The binder covers a mixed surface on a bacterial IraD/Gp25-like domain-containing protein. One part is a strand near the target's C-terminus, rich in aromatic side chains, and another is a helix that presents a tyrosine among charged and polar residues. The binder, a 93-residue miniprotein, starts with its second helix lying across both. All structures and changes in binding described here are predictions of a computational model, and none is an experimental observation.

Target sequence: MATQRDFLGIGWKFPLQVNAAGRIAQARHEQRIEEGIYLVLATAKGERPMLPEFGCGIHDLVFEPNNPRTVARAVQAVREGLTRYEPRIDVLDVSASAAPERENLLLIRVSYRIRANNAIGNLVYPFYIREAG

Starting binder sequence: PSDEEIVEEIARRILEEVEKDPLFKDVEVEVKVLFEGGIFKVRSEIKKFKDKNMSLRKKNKVVGRLRKIEYKVLREFGPRAPPGYKLELSKLD

The predicted pose of the binder on its target:
Amino acid sequence: MATQRDFLGIGWKFPLQVNAAGRIAQARHEQRIEEGIYLVLATAKGERPMLPEFGCGIHDLVFEPNNPRTVARAVQAVREGLTRYEPRIDVLDVSASAAPERENLLLIRVSYRIRANNAIGNLVYPFYIREAG
Amino acid sequence: PSDEEIVEEIARRILEEVEKDPLFKDVEVEVKVLFEGGIFKVRSEIKKFKDKNMSLRKKNKVVGRLRKIEYKVLREFGPRAPPGYKLELSKLD
């Protein structure tokens, strides 16, 4: 006997309620926005030949010394890339901290608001940088 | 399928995509999927870069590609999964 799933009925006989369908559509929209954010952050400028400005300037910083100035530049590059290339969000905050056990790993935290529904999102982007010593 | 079966299948699919992607040839990845508060949490960890000479640029490309794989796989499960899937990167490497 078929068991009906919690959020999507099994079967074609029962249209989803507007409320349930709206929540499914909202979740998929939020997921695609996160995917877009990661695409911008993971793409070095110049990596896409047909769109050389697309991406994030953080990748130009990999050989800079690991110090507060470089960290501040990384934060600004992330903010700039997302503001320019992910228009479905407002960037609320970008911060960075070293991973506790890895001196060469910077954890970049992004807080954002989805413009379509005002939902708040957060994500962490790990970025490998040059060790100081 | 139960929530646990869905969790196991998500983890399996992510590892399958990692194994077939040449960028991960010398990269060890572990995938953990958790049930917490009615939300599936997927955590993929890069355990080790086996190539001692891997460049920082390549390491950062691996990070981006792993996330891309996670989203590709989760898209396959979107109709089957509850709303509110969250991806969390582990603090452990």
């Amino acid at each position: 006997m078929a068991t009906q799933r919690d959020f999507l009925g099994i079967g074609w006989k029962f249209p989803l309620q507007v409320n349930a369908a709206g929540r499914i559509a909202q979740a998929r929209h939020e997921q695609r926005i996160e995917e877009g954010i990661y695409l911008v952050l993971a793409t070095a400028k110049g990596e896409r030949p047909m769109l050389p400005e697309f991406g994030c300037g953080i990748h130009d910083l990999v050989f800079e010394p690991n110090n507060p100035r470089t960290v501040a530049r990384a934060v600004q590059a992330v903010r700039e890339g997302l503001t320019r290339y992910e228009p479905r969000i407002d960037v609320l905050d970008v911060s960075a901290s070293a991973a506790p056990e890895r001196e060469n790993l910077l954890l970049i935290r992004v807080s954002y608001r989805i413009r379509a529904n005002n939902a708040i999102g957060n994500l962490v982007y790990p970025f490998y940088i040059r060790e100081a010593g | 399928p139960s929530d646990e079966e869905i969790v196991e299948e998500i983890a399996r699919r992510i590892l399958e995509e990692v194994e077939k992607d040449p960028l991960f040839k010398d990269v060890e990845v572990e995938v953990k999927v958790l049930f917490e508060g009615g939300i599936f949490k997927v955590r993929s960890e890069i355990k080790k870069f086996k190539d001692k000479n891997m460049s920082l640029r390549k390491k950062n490309k691996v990070v981006g590609r792993l996330r891309k794989i996670e989203y590709k796989v989760l898209r396959e499960f979107g109709p089957r999964a509850p709303p509110g899937y969250k991806l969390e990167l582990s603090k452990l490497d």

At the outset, binder residues Phe49, Leu56, Lys59, Asn60 and Val63 gather around target Tyr128, while binder Arg67, Tyr71 and Arg75 face the target helix that carries Glu35 and Tyr38. Each trial alters the parent sequence, meaning the best binder so far, and is judged against it.

The first trial puts isoleucine in place of Lys91, a residue of the binder's third strand with no lasting target contact. The mutant's predicted binding is enhanced, and it becomes the parent sequence. In a different pose, Ile91 rests against target Leu105, Pro126 and Tyr128, and its backbone hydrogen-bonds to target Arg102. This largely nonpolar patch probably suits a compact hydrocarbon side chain better than a charged one.

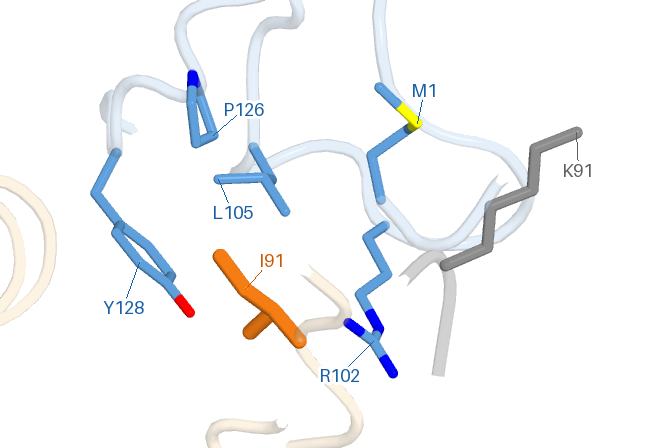
Isoleucine (orange) in place of Lys91 (gray), with the old binder laid onto the new pose and target Arg102, Leu105, Pro126 and Tyr128 in blue. Only one of the repeated predictions is pictured each time, with dashes for its possible hydrogen bonds; the text counts only contacts that most of the models share.

The next trial has isoleucine in place of both Asn60 and Leu89. Asn60, in the second helix, lies against target Phe127 and Tyr128 and hydrogen-bonds to the latter's backbone, while Leu89, in the third strand, meets target Pro126. The double mutation severely compromises predicted affinity and is dropped. The variant cannot be placed reliably on the target. Loss of the asparagine's hydrogen bond is a plausible cause, although the two substitutions cannot be separated.

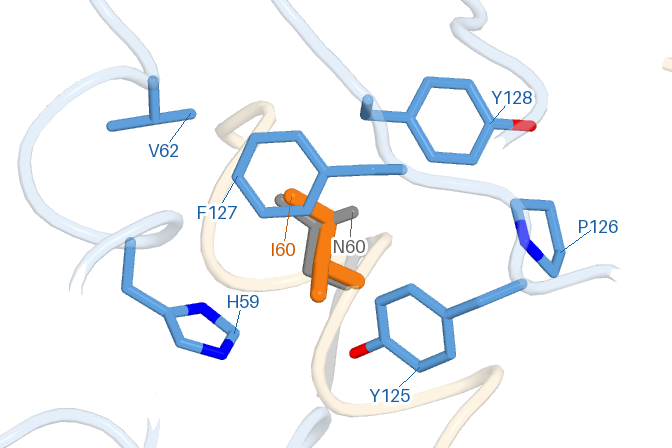
Isoleucine in place of Asn60, laid onto the earlier pose beside target Pro126, Phe127 and Tyr128.

Asparagine in place of Arg75 alters a second-helix residue that forms a salt bridge with target Glu35 but also lies near target Arg32. For this substitution, computed binding is essentially unaffected, and the parent sequence stands. The pose shifts and Asn75 hydrogen-bonds to Glu35, so the new bond and relief from charge repulsion may offset the lost salt bridge.

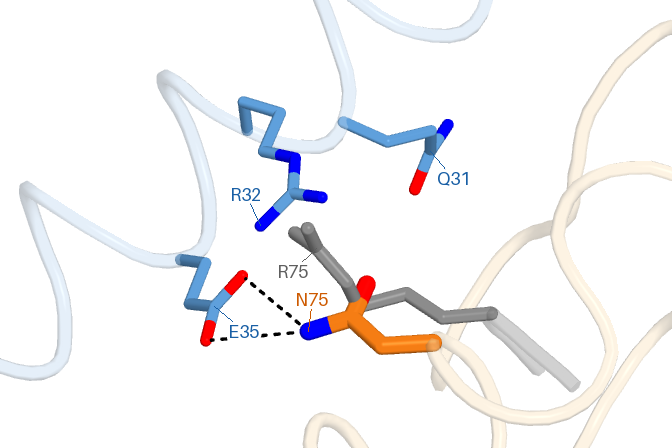
Asparagine in place of Arg75, with target Gln31, Arg32 and Glu35.

Isoleucine in place of Leu56 comes together with glutamine in place of Glu88. Leu56, in the second helix, contacts target Val62, Ile129 and Arg130, and Glu88, in the third strand, grazes target Asp6. Modelled binding is preserved in the mutant, which is not carried forward. In a shifted pose, Ile56 keeps these partners and adds target Tyr128, Gln88 has no persistent contact, and the backbones of binder Pro79 and Ala81 bond to target Arg28. One aliphatic side chain apparently serves about as well as the other at position 56.

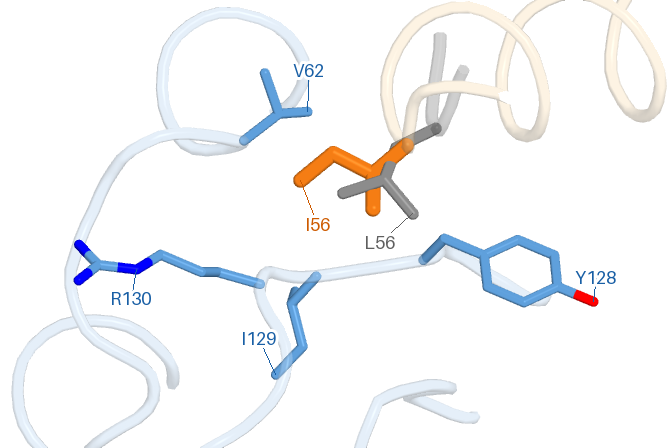
Isoleucine in place of Leu56, with target Val62, Tyr128, Ile129 and Arg130.

Another trial combines isoleucine in place of Arg67, which leans on target Tyr38 from the second helix, with glutamine in place of Ser90, a third-strand residue without a regular partner. The double mutation boosts predicted affinity, and both substitutions enter the parent sequence. Ile67 spans target Tyr38 and Tyr125, whereas Gln90 makes no lasting contact at this stage. As the pose adjusts, binder Lys68 reaches target Leu39 and forms a salt bridge with target Glu47, and binder Arg57 leaves target Val62. A nonpolar side chain against two aromatic rings is a reasonable explanation, but neither substitution is tested alone.

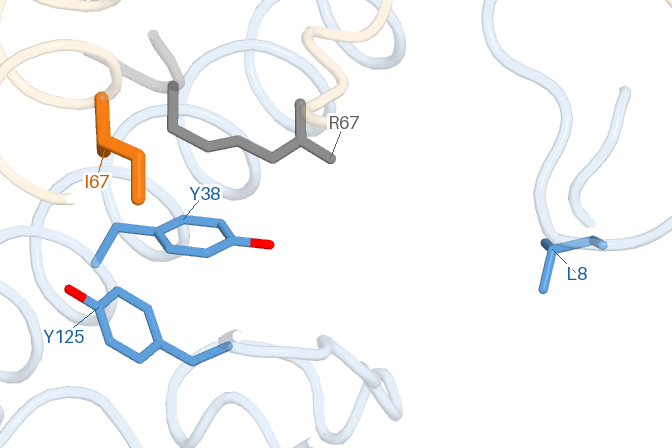
Isoleucine in place of Arg67, with target Leu8, Tyr38 and Tyr125.

Phenylalanine in place of Pro83 changes a loop residue that has no consistent contact with the target. Here predicted binding suffers, and the proline stays. In the shifted pose, Phe83 meets target Arg23, while binder Pro82 and Tyr85 reach target Ile24 and Gln31, respectively. These added contacts do not explain the decline.

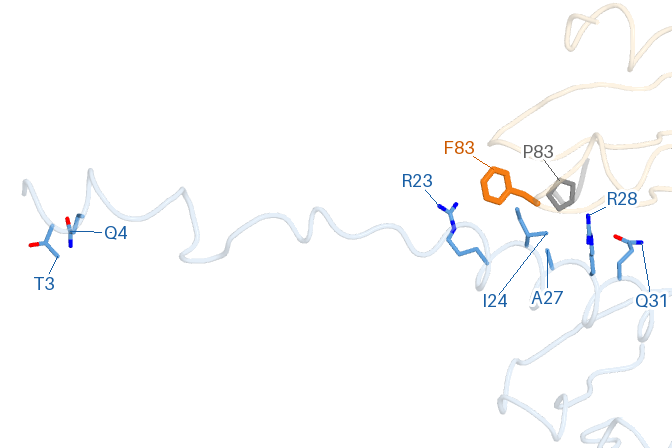
Phenylalanine in place of Pro83, with target Arg23, Ile24, Ala27 and Gln31.

The following trial puts glutamate in place of the same unengaged Pro83. The mutant's computed binding is diminished, leaving the parent sequence unchanged. The pose moves, and Glu83 only brushes target Ile24, Ala27 and Gln31. Since two very different replacements both fare worse, proline may matter because its ring restrains the loop's backbone.

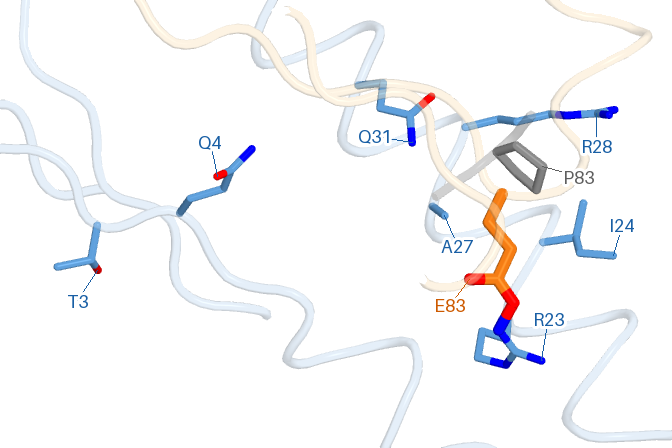
Glutamate in place of Pro83, with target Ile24, Ala27, Arg28 and Gln31.

Aspartate in place of Tyr85 concerns a loop residue in marginal contact with target Gln31. The mutation greatly compromises expected affinity and is set aside. Asp85 finds no stable partner, and the binder shifts. Its Val63 and Tyr71 gain contacts, but its Lys68 loses target Leu39 and Glu47, and its Ile91 loses target Tyr128. A short, charged side chain may unsettle the loop, with effects that spread across the interface.

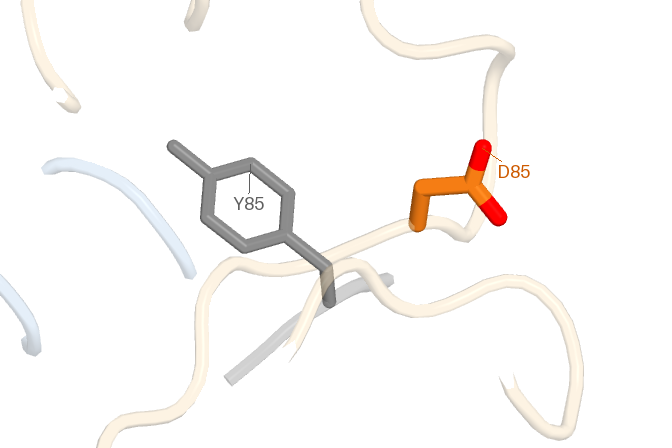
Aspartate in place of Tyr85, with the old binder laid onto the new pose and no target residue near enough to draw.

Lysine in place of Pro22 is paired with phenylalanine in place of Tyr71. Pro22 is a loop residue with no sustained target contact, and Tyr71, in the second helix, lies against target Glu35 and Tyr38. With this pair, modelled binding suffers, and neither substitution is kept. Lys22 is likewise unengaged and Phe71 retains both partners, while binder Val63, Tyr85 and Leu89 gain contacts in a shifted pose. The contacts offer no clear cause, and the cost could lie in losing either the hydroxyl or the proline's rigidity.

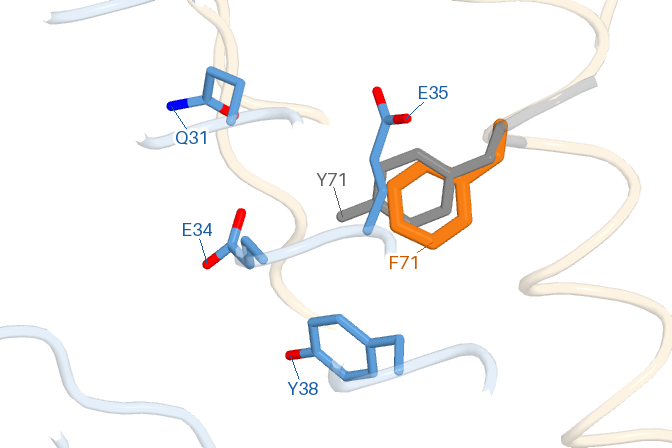
Phenylalanine in place of Tyr71, with target Gln31, Glu34, Glu35 and Tyr38.

Tryptophan in place of Asn60 is tried with asparagine in place of Pro82. Asn60 still adjoins target Phe127 and bonds to the backbone of target Tyr128, whereas the loop residue Pro82 has no regular partner. Predicted binding of the mutant is sharply diminished, and the parent sequence is retained. No dependable bound arrangement emerges. Both variants lacking Asn60 thus behave alike, which suggests that its small amide anchors the helix, though each carries a second substitution.

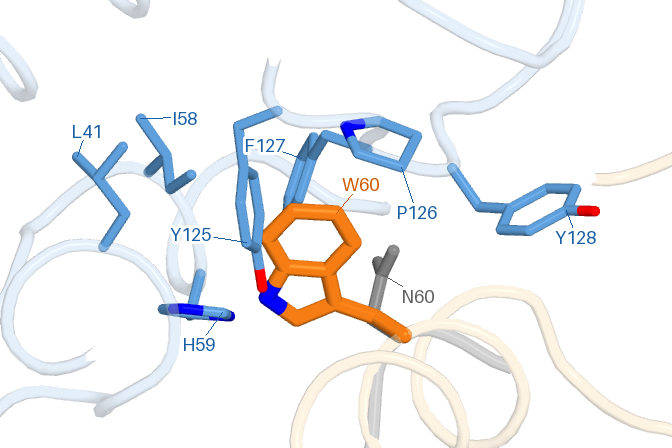
Tryptophan in place of Asn60, laid onto the earlier pose beside target His59, Tyr125, Phe127 and Tyr128.

Threonine in place of Phe35 accompanies leucine in place of Gly78. Phe35, in the first strand, does not engage the target, and the loop residue Gly78 lightly touches target Arg28. The double mutation compromises computed affinity and is discarded. In the shifted pose, Thr35 remains out of contact and the backbone of Leu78 hydrogen-bonds to Arg28. The cost may arise within the binder's own fold, from losing either an aromatic side chain or glycine's backbone freedom.

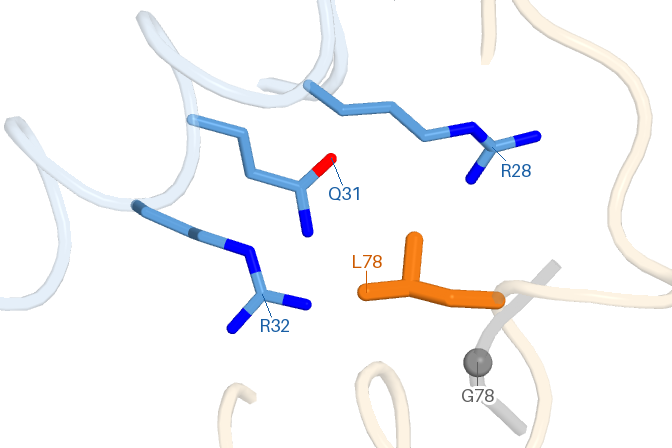
Leucine in place of Gly78, with target Arg28, Gln31 and Arg32.

Phenylalanine in place of Ile91 enlarges the third-strand side chain that sits against target Leu105, Pro126 and Tyr128. With this change, expected binding suffers, and isoleucine is kept. Phe91 holds Leu105 and Pro126 but loses Tyr128. As the pose shifts, binder Val63 gains target Tyr125 and Tyr128, and binder Asp93 loses its backbone bond to target Arg102. The patch seems to select for shape as well as nonpolar character.

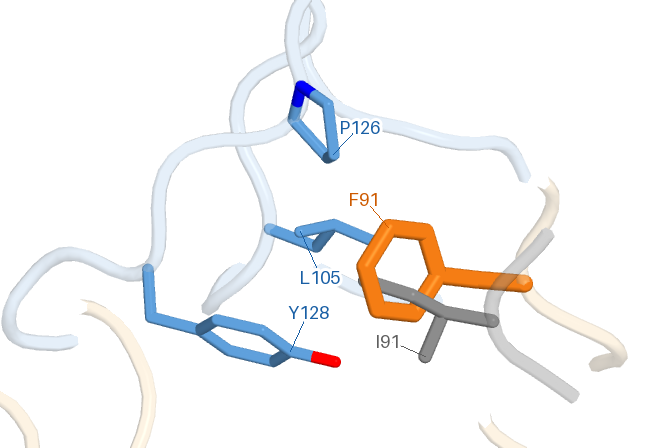
Phenylalanine in place of Ile91, with target Leu105, Pro126 and Tyr128.

Phenylalanine in place of Val63 is combined with glutamate in place of Leu92. Val63, in the second helix, skims target Tyr125, Pro126 and Tyr128, and the loop residue Leu92 bonds through its backbone to target Arg102. The mutant shows diminished binding in the prediction and is not adopted. The pose shifts, the new ring meets target Leu105, Pro126 and Tyr128, and Glu92 keeps only a faint contact with Arg102. The ring may compete with binder Ile91 for the same patch, or the lost hydrogen bond may be responsible.

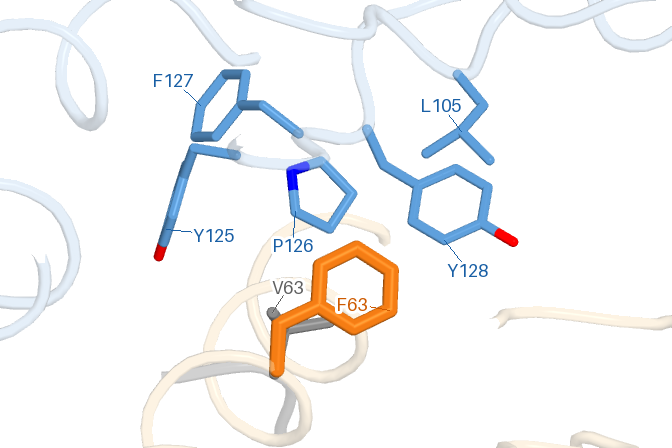
Phenylalanine in place of Val63, with target Leu105, Tyr125, Pro126 and Tyr128.

Isoleucine in place of Tyr85 returns to the loop residue that just reaches target Gln31. The mutation boosts modelled affinity and joins the parent sequence. Ile85 hydrogen-bonds to Gln31 through its backbone, so the side chain's contribution is probably indirect. A branched, nonpolar residue may seat the loop better than tyrosine does, and much better than aspartate.

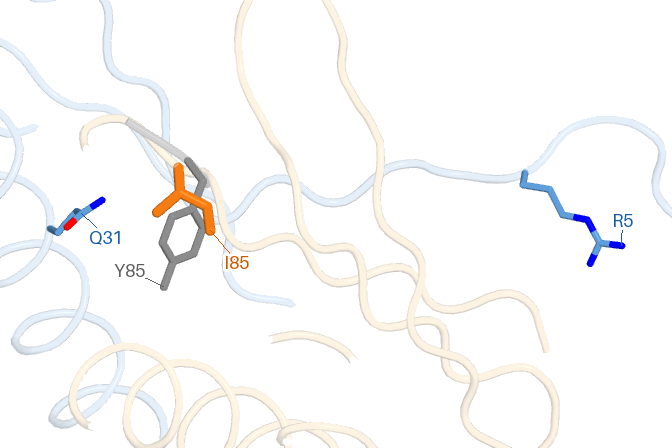
Isoleucine in place of Tyr85, with target Arg5 and Gln31.

Aspartate in place of Leu56 comes with glutamine in place of Pro82. Leu56 now nestles among target Val62, Tyr128, Ile129 and Arg130, and Pro82 grazes target Arg28 and Gln31. In this case predicted binding suffers, and the parent sequence stands. Asp56 retains only Tyr128, and Gln82 brushes Gln31. Binder Arg57 and Pro83 gain contacts, while binder Val63, Tyr71 and Pro79 lose some. Given the earlier tolerance of isoleucine, a short acid probably fits this mostly nonpolar site poorly, although the proline substitution may contribute.

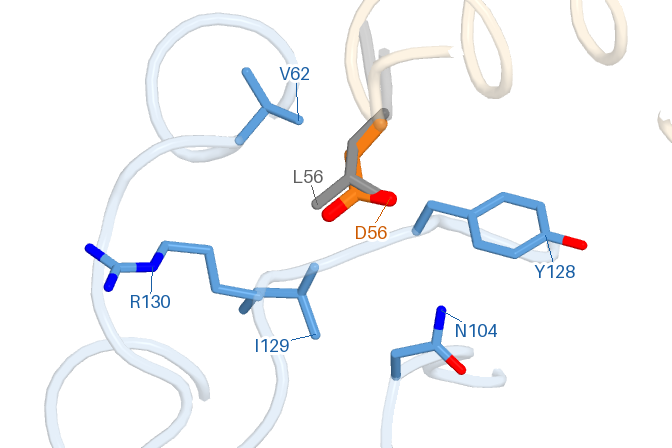
Aspartate in place of Leu56, with target Val62, Tyr128, Ile129 and Arg130.

Phenylalanine in place of Tyr71 is then paired with tyrosine in place of Ile91. Tyr71 contacts target Ile10, Glu34, Glu35 and Tyr38, and Ile91 contacts target Leu8, Leu105, Pro126 and Tyr128, with a backbone bond to target Arg102. Computed binding is diminished in this mutant, which is not retained. Phe71 keeps only Glu35 and Tyr38. Tyr91 reaches target Leu107 but gives up Leu8, Tyr128 and Arg102, while binder Val63 and Leu89 gain contacts. The result agrees with a poor fit for aromatic rings at position 91, but either substitution could carry the cost.

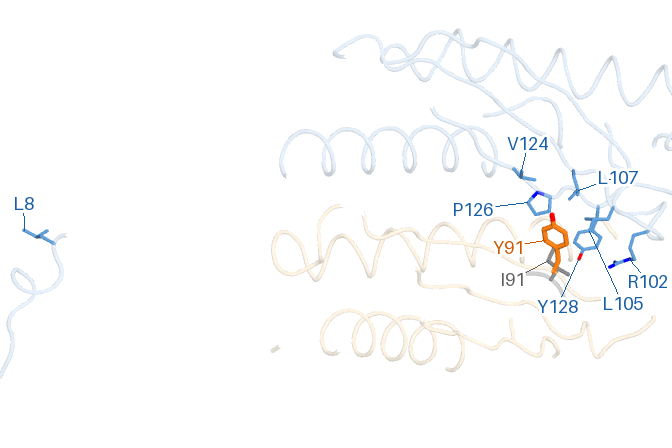
Tyrosine in place of Ile91, with target Leu8, Arg102, Leu105, Leu107, Pro126 and Tyr128.

The best design of the series has isoleucine in place of Arg67, Tyr85 and Lys91, and glutamine in place of Ser90. Its predicted binding is far better than that of the starting design, and its interface is modelled with confidence.

Final binder sequence: PSDEEIVEEIARRILEEVEKDPLFKDVEVEVKVLFEGGIFKVRSEIKKFKDKNMSLRKKNKVVGRLIKIEYKVLREFGPRAPPGIKLELQILD

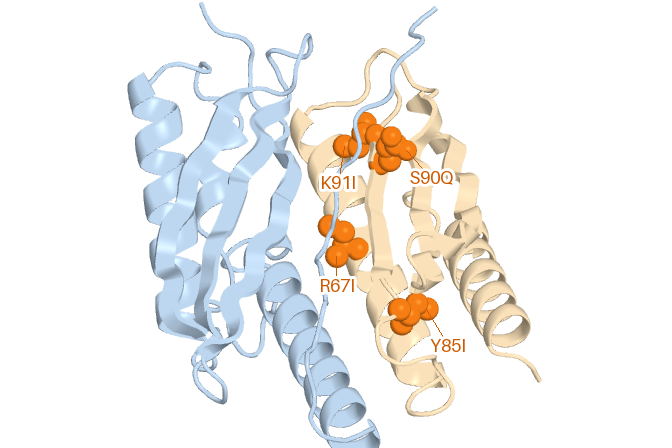
The whole final complex, with the target in pale blue, the binder in pale orange and the side chains that differ from the start as orange spheres.

The predictions favor a binder that surrounds the target's aromatic strand with moderately sized aliphatic side chains: leucine or isoleucine at position 56, valine at 63, and isoleucine at 67 and 91. The evidence is most direct for position 91, where single substitutions rank isoleucine above both lysine and phenylalanine. Amid these nonpolar contacts, binder Asn60 appears to supply an important hydrogen bond to the backbone of target Tyr128. Further along the interface, the favored binder keeps Tyr71 against target Tyr38 and Lys68 paired with target Glu47, while position 75 accepts either arginine or asparagine opposite target Glu35. The loop that follows bonds through its backbone to target Arg28 and Gln31, and does best with proline at 83 and isoleucine at 85. The predictions disfavor an aromatic ring at 91, aspartate at 85 and the loss of Pro83. On the weaker evidence of paired substitutions, they also argue against replacing Asn60, putting an acid at 56, enlarging Val63 or removing the hydroxyl of Tyr71.